# Substitutions in a minibinder against a DUF3256 family protein

The target is a DUF3256 family protein from Bacteroidales.

Target sequence: MRKLIYIITFSILSISMASAQNIIEVINTMPNTIITNLDAAQKDLLISNPDDTTGITISLDRYGELKRLAMTADFIAIKTSDAGSTQIKLLPLINDSKIICVVKTVYDSQKKVSDSQMQFYTTKWMPIPGTDLFPKVTKEWFIKPDVDRNSQDFINAYAAIDMDPVMITLSSSDYNLSAQFMIKGYLSDEEYKKVQPYLIEEPKIFLWDRISYKSTDPK

Starting binder sequence: MKYTKSEIEKNLPKMAEDLRQGLKNGGAGSPESYFDVVKKYFPDADDREVRYILYLLFRFLLQN

Predicted starting complex, target first:
């Protein structure tokens, strides 16, 4: 596990004689597979006026529009459609080289149902495996630690949760993220009443420690 | 459940294409368009099954 991180870090260090990266360079080199239908002029607009917090809207002609929701030196959040968003963050490693974290989220207009996917890349946009960087989030993470797992009411409630919808939000101001369990919107009110007593409804917070995202829960 | 997971998964690419066409043609990308697409392909699904199918569709959209 640490061997893969060292290999990636060593390769990044060898290549990063070219420099440290910022979000502007991230967007300028971003392949169209990350956000489709974005040409160089549209990328220039997307990263323009970095101090402007009112948002910048980019026309994609027949494909709709993008809206910049936030931008910092190492972060950008973009509304990519009426039902989707993309967040991109640079994360420092131990040797001060960086990797790129991309979170894509889909949702309904009221954000009652949503889900996210997280992917990691080198600063040259080469995919890297996320298994050692961020743990897979399942329903188990949102079950209270003190429940009676042998009670029939719990067994029934646990079985009713057959989906793992999680919305991931990256922080603009630090290197943490929050993971929110989105199950409520997928269950009827009746079903949710049965599961709710066993759920941790607050988001789980993870901190980036230059190696991986770590849960902030006491261990 | 009225539909098998295999029946649902077989239709996800077509459902995603219908959603993309709606967005291209100035469709609002409203949450009703997601539910409408699910009901178009799976008209006998009850509300709970519709939400399960939507969960599978979201994961498909995120990967494709």
């Amino acid at each position: 596990m640490r061997k893969l991180i060292y290999i990636i870090t060593f390769s990044i260090l060898s290549i990063s004689m070219a420099s440290a990266q910022n979000i502007i360079e991230v967007i300028n080199t971003m392949p169209n597979t990350i956000i489709t239908n974005l040409d160089a002029a549209q990328k220039d607009l997307l990263i323009s006026n970095p101090d402007d917090t009112t948002g910048i809207t980019i026309s994609l002609d027949r494909y709709g529009e993008l809206k910049r929701l936030a931008m910092t030196a190492d972060f950008i959040a973009i509304k990519t459609s009426d039902a989707g968003s993309t967040q991109i963050k640079l994360l420092p490693l131990i040797n001060d080289s960086k990797i790129i974290c991309v979170v894509k989220t889909v949702y309904d207009s009221q954000k009652k149902v949503s889900d996210s996917q997280m992917q990691f890349y080198t600063t040259k946009w080469m995919p890297i495996p996320g298994t050692d960087l961020f743990p897979k989030v399942t329903k188990e993470w949102f079950i209270k630690p003190d429940v009676d797992r042998n009670s029939q009411d719990f067994i029934n409630a646990y079985a009713a949760i057959d989906m793992d919808p999680v919305m991931i939000t990256l922080s603009s101001s630090d290197y943490n993220l929050s993971a929110q369990f989105m199950i409520k919107g997928y269950l009827s009110d009746e079903e949710y009443k049965k599961v709710q007593p066993y759920l941790i409804e607050e988001p789980k917070i993870f901190l980036w420690d230059r190696i991986s995202y770590k849960s902030t829960d006491p261990k | 459940m009225k539909y098998t997971k295999s029946e649902i998964e077989k239709n996800l690419p077509k459902m995603a294409e219908d959603l993309r066409q709606g967005l291209k043609n100035g469709g609002a990308g409203s949450p009703e368009s997601y539910f409408d697409v699910v009901k178009k392909y799976f008209p006998d699904a009850d509300d709970r099954e519709v939400r399960y199918i939507l969960y599978l569709l979201f994961r498909f959209l995120l990967q494709n």

All structures and binding outcomes here are computed predictions, and none is an experimental measurement.

## Round 1: p.Gly27Arg, p.Ala28Lys, p.Arg51Gln

With p.Gly27Arg, p.Ala28Lys and p.Arg51Gln, the binder scores below the starting design, which remains the reference, the best design so far. In the binder's loop, position 27 still has no lasting target contact and position 28 still grazes target Asp82. In helix 3, Gln51 rests against target Tyr186, as arginine does. The charges change, but the contacts do not explain the decline.

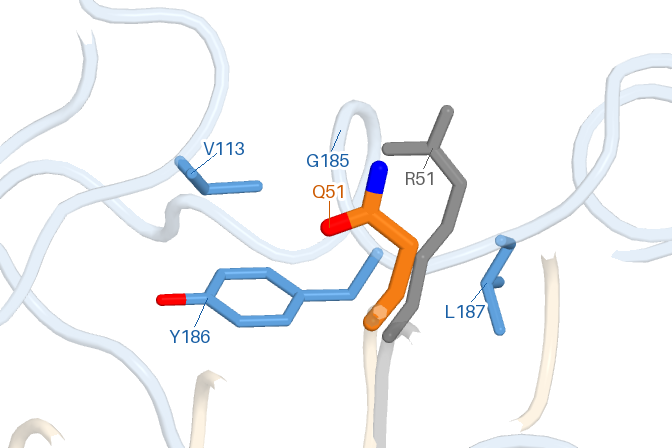
Binder p.Arg51Gln near target Gly185 and Tyr186, with the old side chain gray, the new one orange and target residues blue. Here and below, any dashes link polar atoms that lie close in one sampled model; only those that persist from model to model count as bonds in the text.

## Round 2: p.Leu23Gln, p.Gly29Tyr, p.Tyr34Phe, p.Leu54Val

Combining p.Leu23Gln, p.Gly29Tyr, p.Tyr34Phe and p.Leu54Val leaves the score about level, and the reference stays. The binder shifts: Gln23 and, faintly, Tyr29 meet target Thr36, while Phe34 in helix 2 moves from target Ala83 to Val106. The smaller Val54 leaves target Val113 and only brushes Val106. Binder Pro31 gains contacts, but Arg48 and Phe58 lose some, so the changes may cancel.

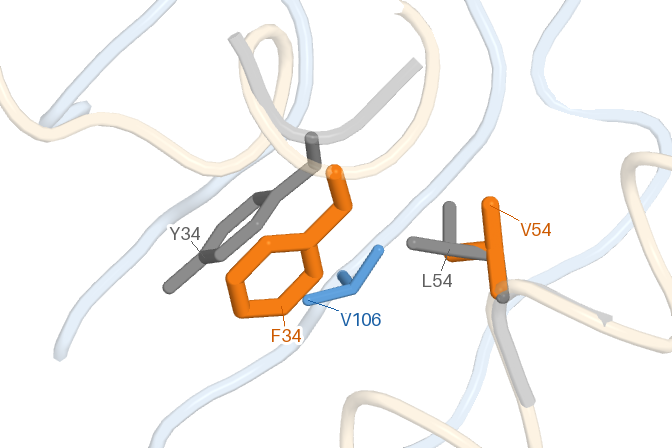
Binder p.Tyr34Phe and p.Leu54Val near target Val106, with the old binder laid onto the new pose.

## Round 3: p.Leu62Asp

The substitution p.Leu62Asp, late in helix 3, is expected to hurt binding and is dropped. Leucine lies across target strand residues Lys104 to Val106 and Asp115 to Gln117. Aspartate retains only the Gln117 contact and brings its negative charge close to target Asp115. Lost hydrophobic packing and charge repulsion probably both contribute.

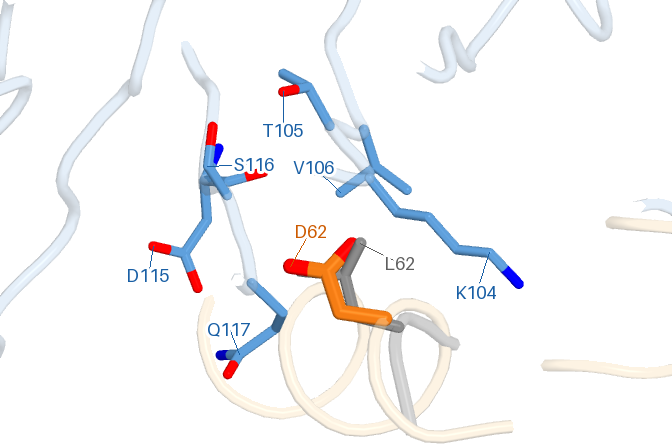
Binder p.Leu62Asp beside target Lys104, Val106, Asp115 and Gln117.

## Round 4: p.Arg48Leu

In helix 3, p.Arg48Leu underperforms the reference in silico and is not kept. Arginine forms salt bridges with target Asp162 and Glu191 and a hydrogen bond to the target's Ala160 backbone. Leucine trades these for contact with target Leu187, and a nonpolar side chain may be poorly suited to such acidic surroundings.

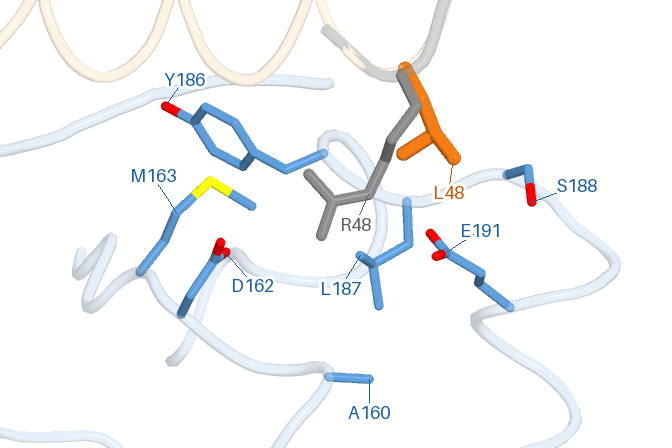
Binder p.Arg48Leu among target Asp162, Leu187 and Glu191.

## Round 5: p.Lys24Tyr, p.Tyr34Phe, p.Arg48Trp

The variant carrying p.Lys24Tyr, p.Tyr34Phe and p.Arg48Trp is expected to be a weaker binder, so the reference stands. In helix 1, the packing of Lys24 against target Tyr63 gives way to a glancing contact, while Phe34 preserves the contact with target Ala83. Trp48 loses arginine's polar bonds and only skims target Gly185 to Leu187. This echoes round 4, although no single substitution can be blamed.

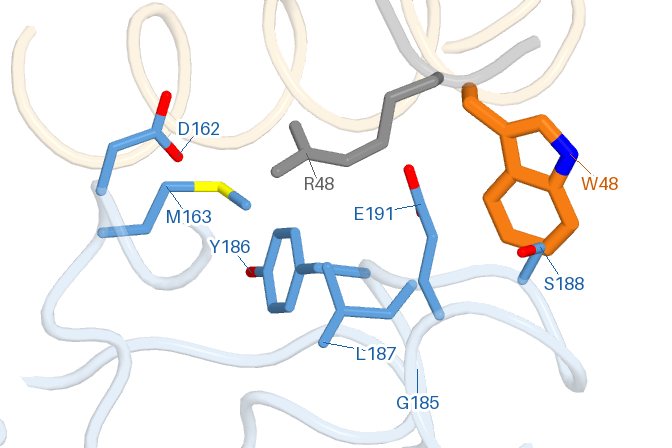
Binder p.Arg48Trp near target Gly185, Tyr186, Leu187 and Glu191.

## Round 6: p.Arg48Gln

With p.Arg48Gln, the binder performs about as well as the reference in silico, and arginine is retained. Glutamine forms neither salt bridge and just reaches target Glu191. The bridges therefore appear dispensable. The difference from leucine may be that a polar side chain sits comfortably, and stays hydrated, beside the target's carboxylates.

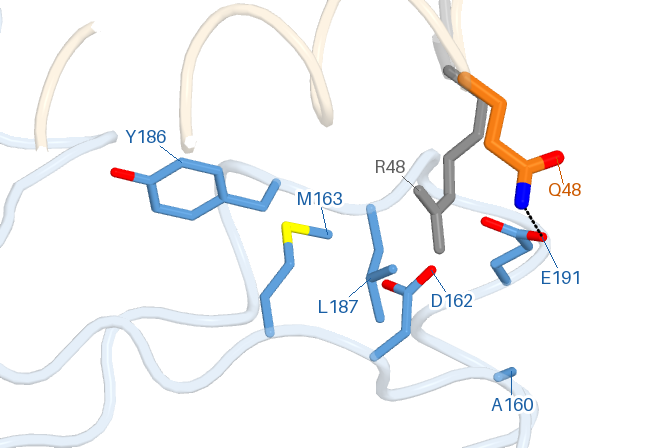
Binder p.Arg48Gln near target Asp162 and Glu191.

## Round 7: p.Arg51Gly, p.Leu54Asp, p.Phe58Lys, p.Arg59Gln

Together, p.Arg51Gly, p.Leu54Asp, p.Phe58Lys and p.Arg59Gln score far below the reference and are discarded. The variant cannot be placed reliably on the target, so its contacts are unknown. In the reference, these helix 3 residues engage target Tyr186, Val113, Val106 and Asp115. Putting charges at two hydrophobic positions and a flexible glycine within the helix plausibly disrupts the whole face.

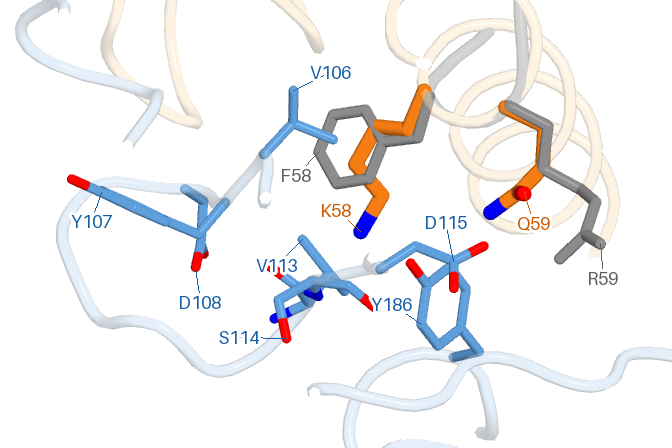
Binder p.Phe58Lys and p.Arg59Gln, laid onto the earlier pose, near target Val106, Val113 and Asp115.

## Round 8: p.Ala28His, p.Pro31Ala, p.Phe58Asn, p.Arg59Gln

The set p.Ala28His, p.Pro31Ala, p.Phe58Asn and p.Arg59Gln is far inferior by the score and is also dropped. Binder His28 gains a hydrogen bond to target Asp82, and Asn58 gains one to target Tyr186. However, Ala31 loses target Ser109, Asn58 keeps only Val106 of phenylalanine's packing partners, and Gln59 reduces the salt bridge with target Asp115 to a hydrogen bond. The new bonds apparently cannot offset the combined losses.

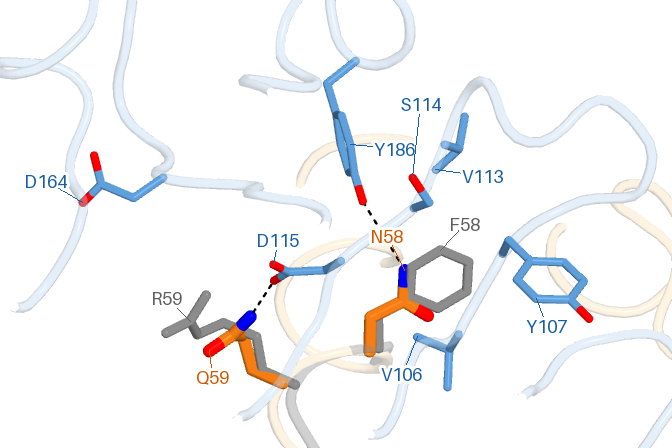
Binder p.Phe58Asn and p.Arg59Gln near target Val106, Asp115 and Tyr186.

## Round 9: p.Arg51Lys

In helix 3, p.Arg51Lys outperforms the reference in silico and is carried forward as the new reference. Lysine preserves the positive charge and the contact with target Tyr186, and adds packing and a backbone hydrogen bond at target Gly185. Its compact amino group may reach that backbone more readily than arginine's broad guanidinium. Elsewhere, binder Phe35 and Asp47 engage target Lys111 and Arg48 meets target Leu187, which may contribute.

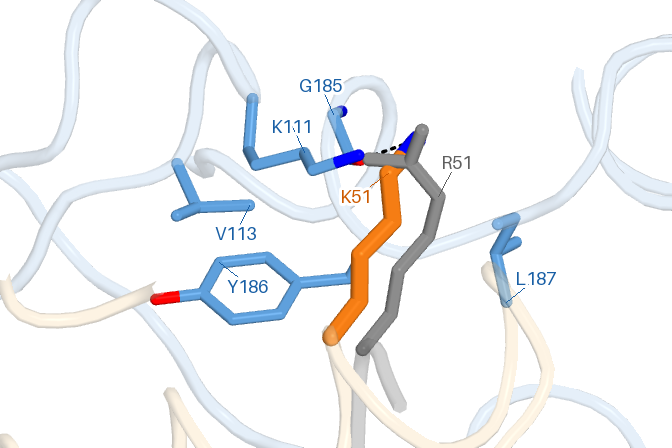
Binder p.Arg51Lys beside target Gly185 and Tyr186.

## Round 10: p.Tyr52Ile

The neighboring substitution p.Tyr52Ile is expected to hurt binding, and tyrosine stays. The aromatic ring rests on target Met163, whereas isoleucine only grazes that residue and Asp162. The binder's contacts with target Lys111 and Leu187 also disappear. A short, branched side chain seems unable to cover the methionine as the ring does.

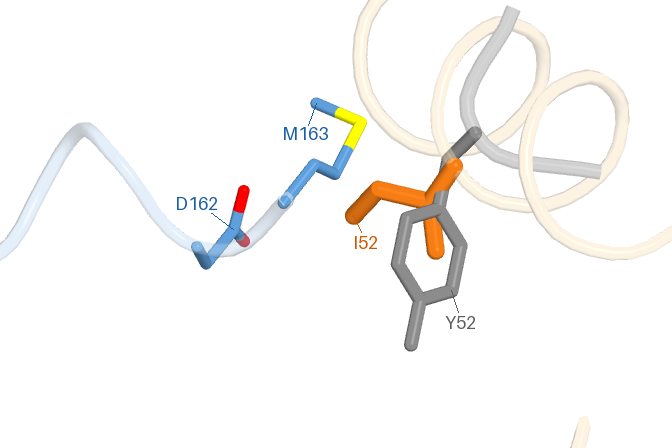
Binder p.Tyr52Ile beside target Asp162 and Met163.

## Round 11: p.Asp47Trp

Introducing p.Asp47Trp in helix 3 gives a design that scores below the reference and is set aside. Aspartate forms a salt bridge with target Lys111, while tryptophan merely leans against it, and binder Arg48 loses target Leu187. In this pose, a complementary charge appears more useful than bulk.

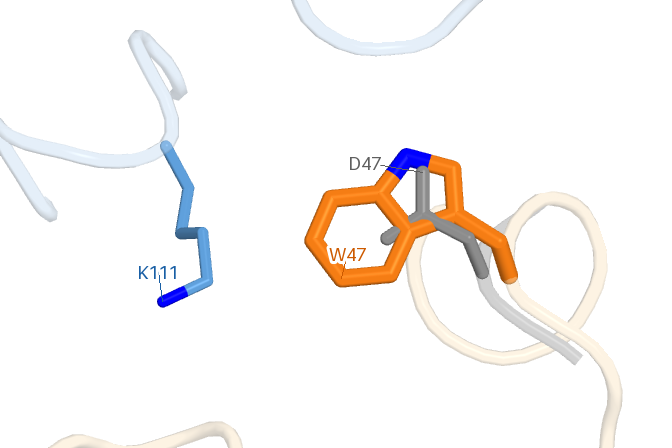
Binder p.Asp47Trp beside target Lys111.

## Round 12: p.Leu23Phe, p.Gly26Ser, p.Tyr55Gly

With p.Leu23Phe, p.Gly26Ser and p.Tyr55Gly, the design is expected to be a weaker binder, and the reference is unchanged. Binder positions 23 and 26 brush target Arg62 both before and after. Tyr55, in the middle of helix 3, nestles against target Met163, Asp164, Pro165 and Tyr186 and hydrogen-bonds to the Asp164 backbone. Glycine leaves only faint contact, making it the likeliest cause, though it is not tested alone.

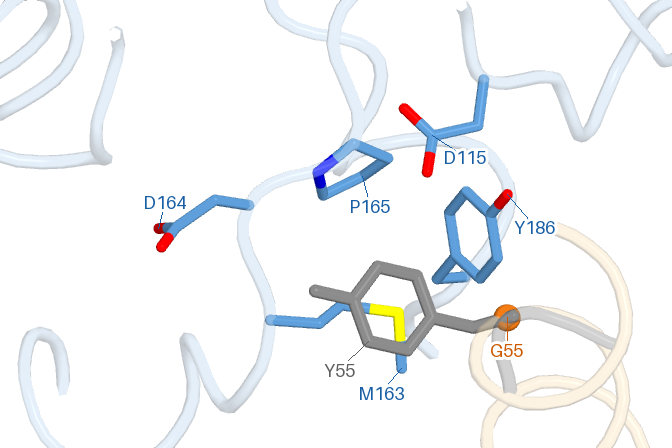
Binder p.Tyr55Gly near target Met163, Asp164, Pro165 and Tyr186.

## Round 13: p.Arg48Tyr, p.Tyr55Ser, p.Arg59Leu

The combination of p.Arg48Tyr, p.Tyr55Ser and p.Arg59Leu underperforms by a wide margin in silico and is not kept. No dependable binding arrangement emerges. The substitutions remove the Tyr55 ring along with the arginines that pair with target Asp162, Glu191 and Asp115. Losing packing and charge complementarity together may leave too little to position helix 3.

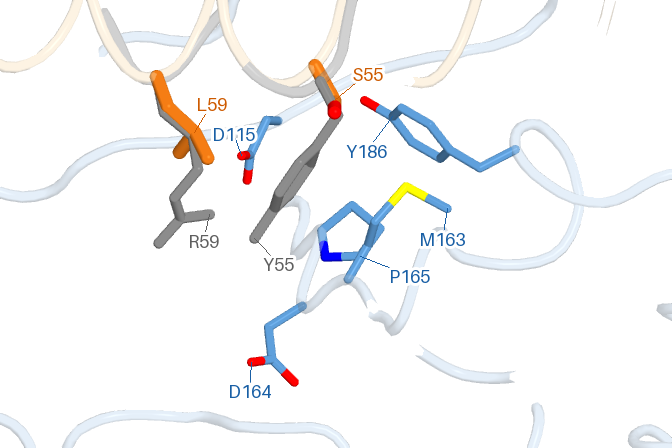
Binder p.Tyr55Ser and p.Arg59Leu, laid onto the earlier pose, near target Asp115, Met163 and Tyr186.

## Round 14: p.Gly29Asn, p.Phe58His, p.Gln63Ser, p.Asn64Gln

The design with p.Gly29Asn, p.Phe58His, p.Gln63Ser and p.Asn64Gln is superior by the score and becomes the reference. Loop residue Asn29 now skims target Ser81 to Ala83, and nearby Pro31 gains packing on target Asp82, Ala83 and Asp108. Ser63 makes a backbone hydrogen bond with target Gln117, while position 64 remains unengaged.

His58 keeps only target Val106 from phenylalanine's broad footprint, and the contacts with target Lys111 vanish. Gains elsewhere may outweigh these losses, but no substitution can be credited individually.

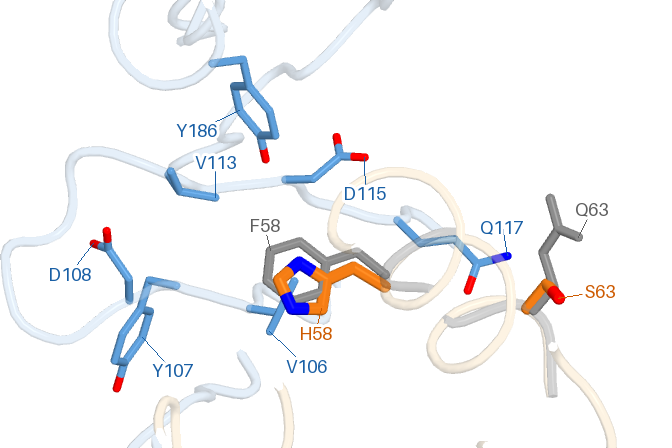
Binder p.Phe58His and p.Gln63Ser near target Val106 and Gln117.

## Round 15: p.Leu23Ile

In helix 1, p.Leu23Ile is expected to make little difference, so leucine stays. Both isomers only brush target Arg62 and Tyr63. Binder Leu62 regains contact with target Val106 as Tyr34 loses it. A conservative exchange at the edge of the interface probably has little to alter.

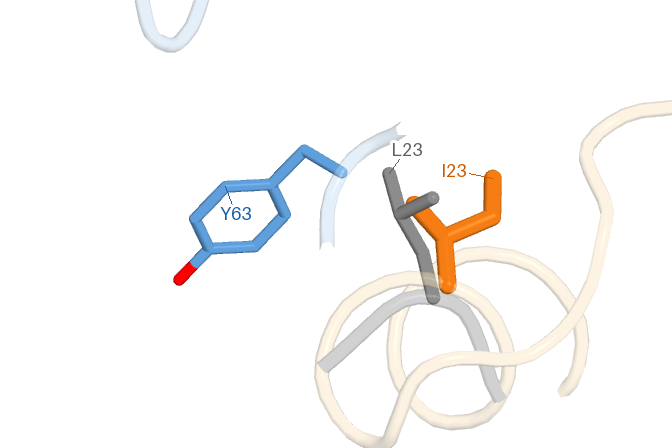
Binder p.Leu23Ile near target Tyr63.

## Round 16: p.Tyr55Val

On its own, p.Tyr55Val scores far below the reference, and tyrosine is retained. The model finds no trustworthy placement for the variant. Valine is hydrophobic, but it lacks the ring that spans target Met163, Pro165 and Tyr186 and the hydroxyl that can reach the Asp164 backbone. This fits the declines with glycine and serine, although the contacts do not explain why the glycine variant suffers less.

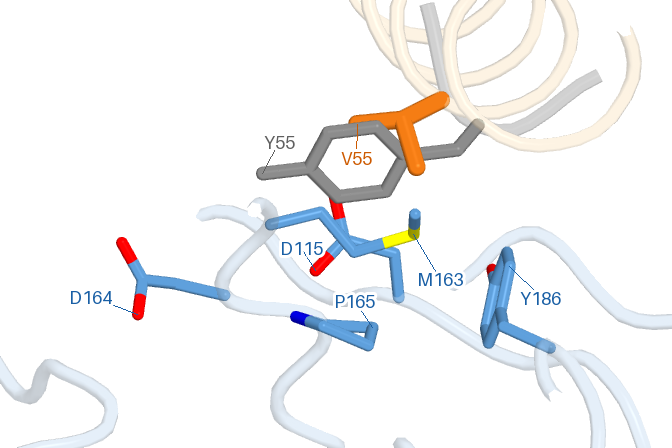
Binder p.Tyr55Val near target Met163, Asp164, Pro165 and Tyr186.

## Round 17: p.Tyr41Phe, p.Leu56Phe, p.Arg59Lys

Taken together, p.Tyr41Phe, p.Leu56Phe and p.Arg59Lys are expected to help binding, and the variant becomes the reference. Positions 41 in helix 2 and 56 in helix 3 have no lasting target contact before or after. Lys59 preserves the salt bridge with target Asp115 and also packs against it. Binder Leu62 gains target Val106 and Asp115, while Ser63 loses its hydrogen bond. A closer fit around Asp115 may explain the gain, but indirect effects of the phenylalanines cannot be excluded.

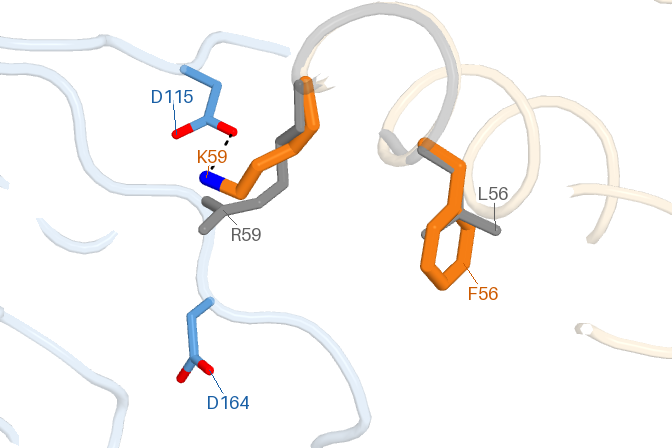
Binder p.Arg59Lys and p.Leu56Phe near target Asp115 and Asp164.

## The final design

The best design overall accumulates the substitutions of rounds 9, 14 and 17. It scores far above the starting design, and its interface is predicted with confidence.

Final binder sequence: MKYTKSEIEKNLPKMAEDLRQGLKNGGANSPESYFDVVKKFFPDADDREVKYILYFLHKFLLSQ

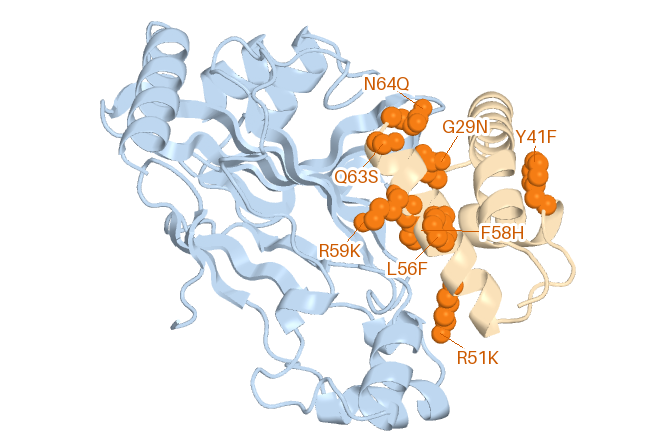
The final complex, with the target pale blue, the binder pale orange and side chains that differ from the start as orange spheres.

## What this target wants from a binder

The predictions favor an interface carried by binder helix 3. Tyr55 fills the site formed by target Met163 to Pro165 and Tyr186, the Tyr52 ring covers target Met163, and Leu62 supplies a hydrophobic side chain against the target's strands. Position 58 meets target Val106 and accommodates either a phenylalanine or a histidine ring. Pro31 and Tyr34 add support from helix 2, around target Ala83.

Around this core, the predictions favor lysine at binder position 51, reaching the target's Gly185 backbone, and a positive side chain at 59, facing target Asp115. Position 48 does best with a polar residue, either arginine or glutamine.

They disfavor shrinking Tyr52 or Tyr55, placing an acid at 62, using hydrophobic residues at 48, and replacing Asp47 with tryptophan. The steepest predicted losses come from removing Tyr55 or from stripping packing and charge from helix 3 together.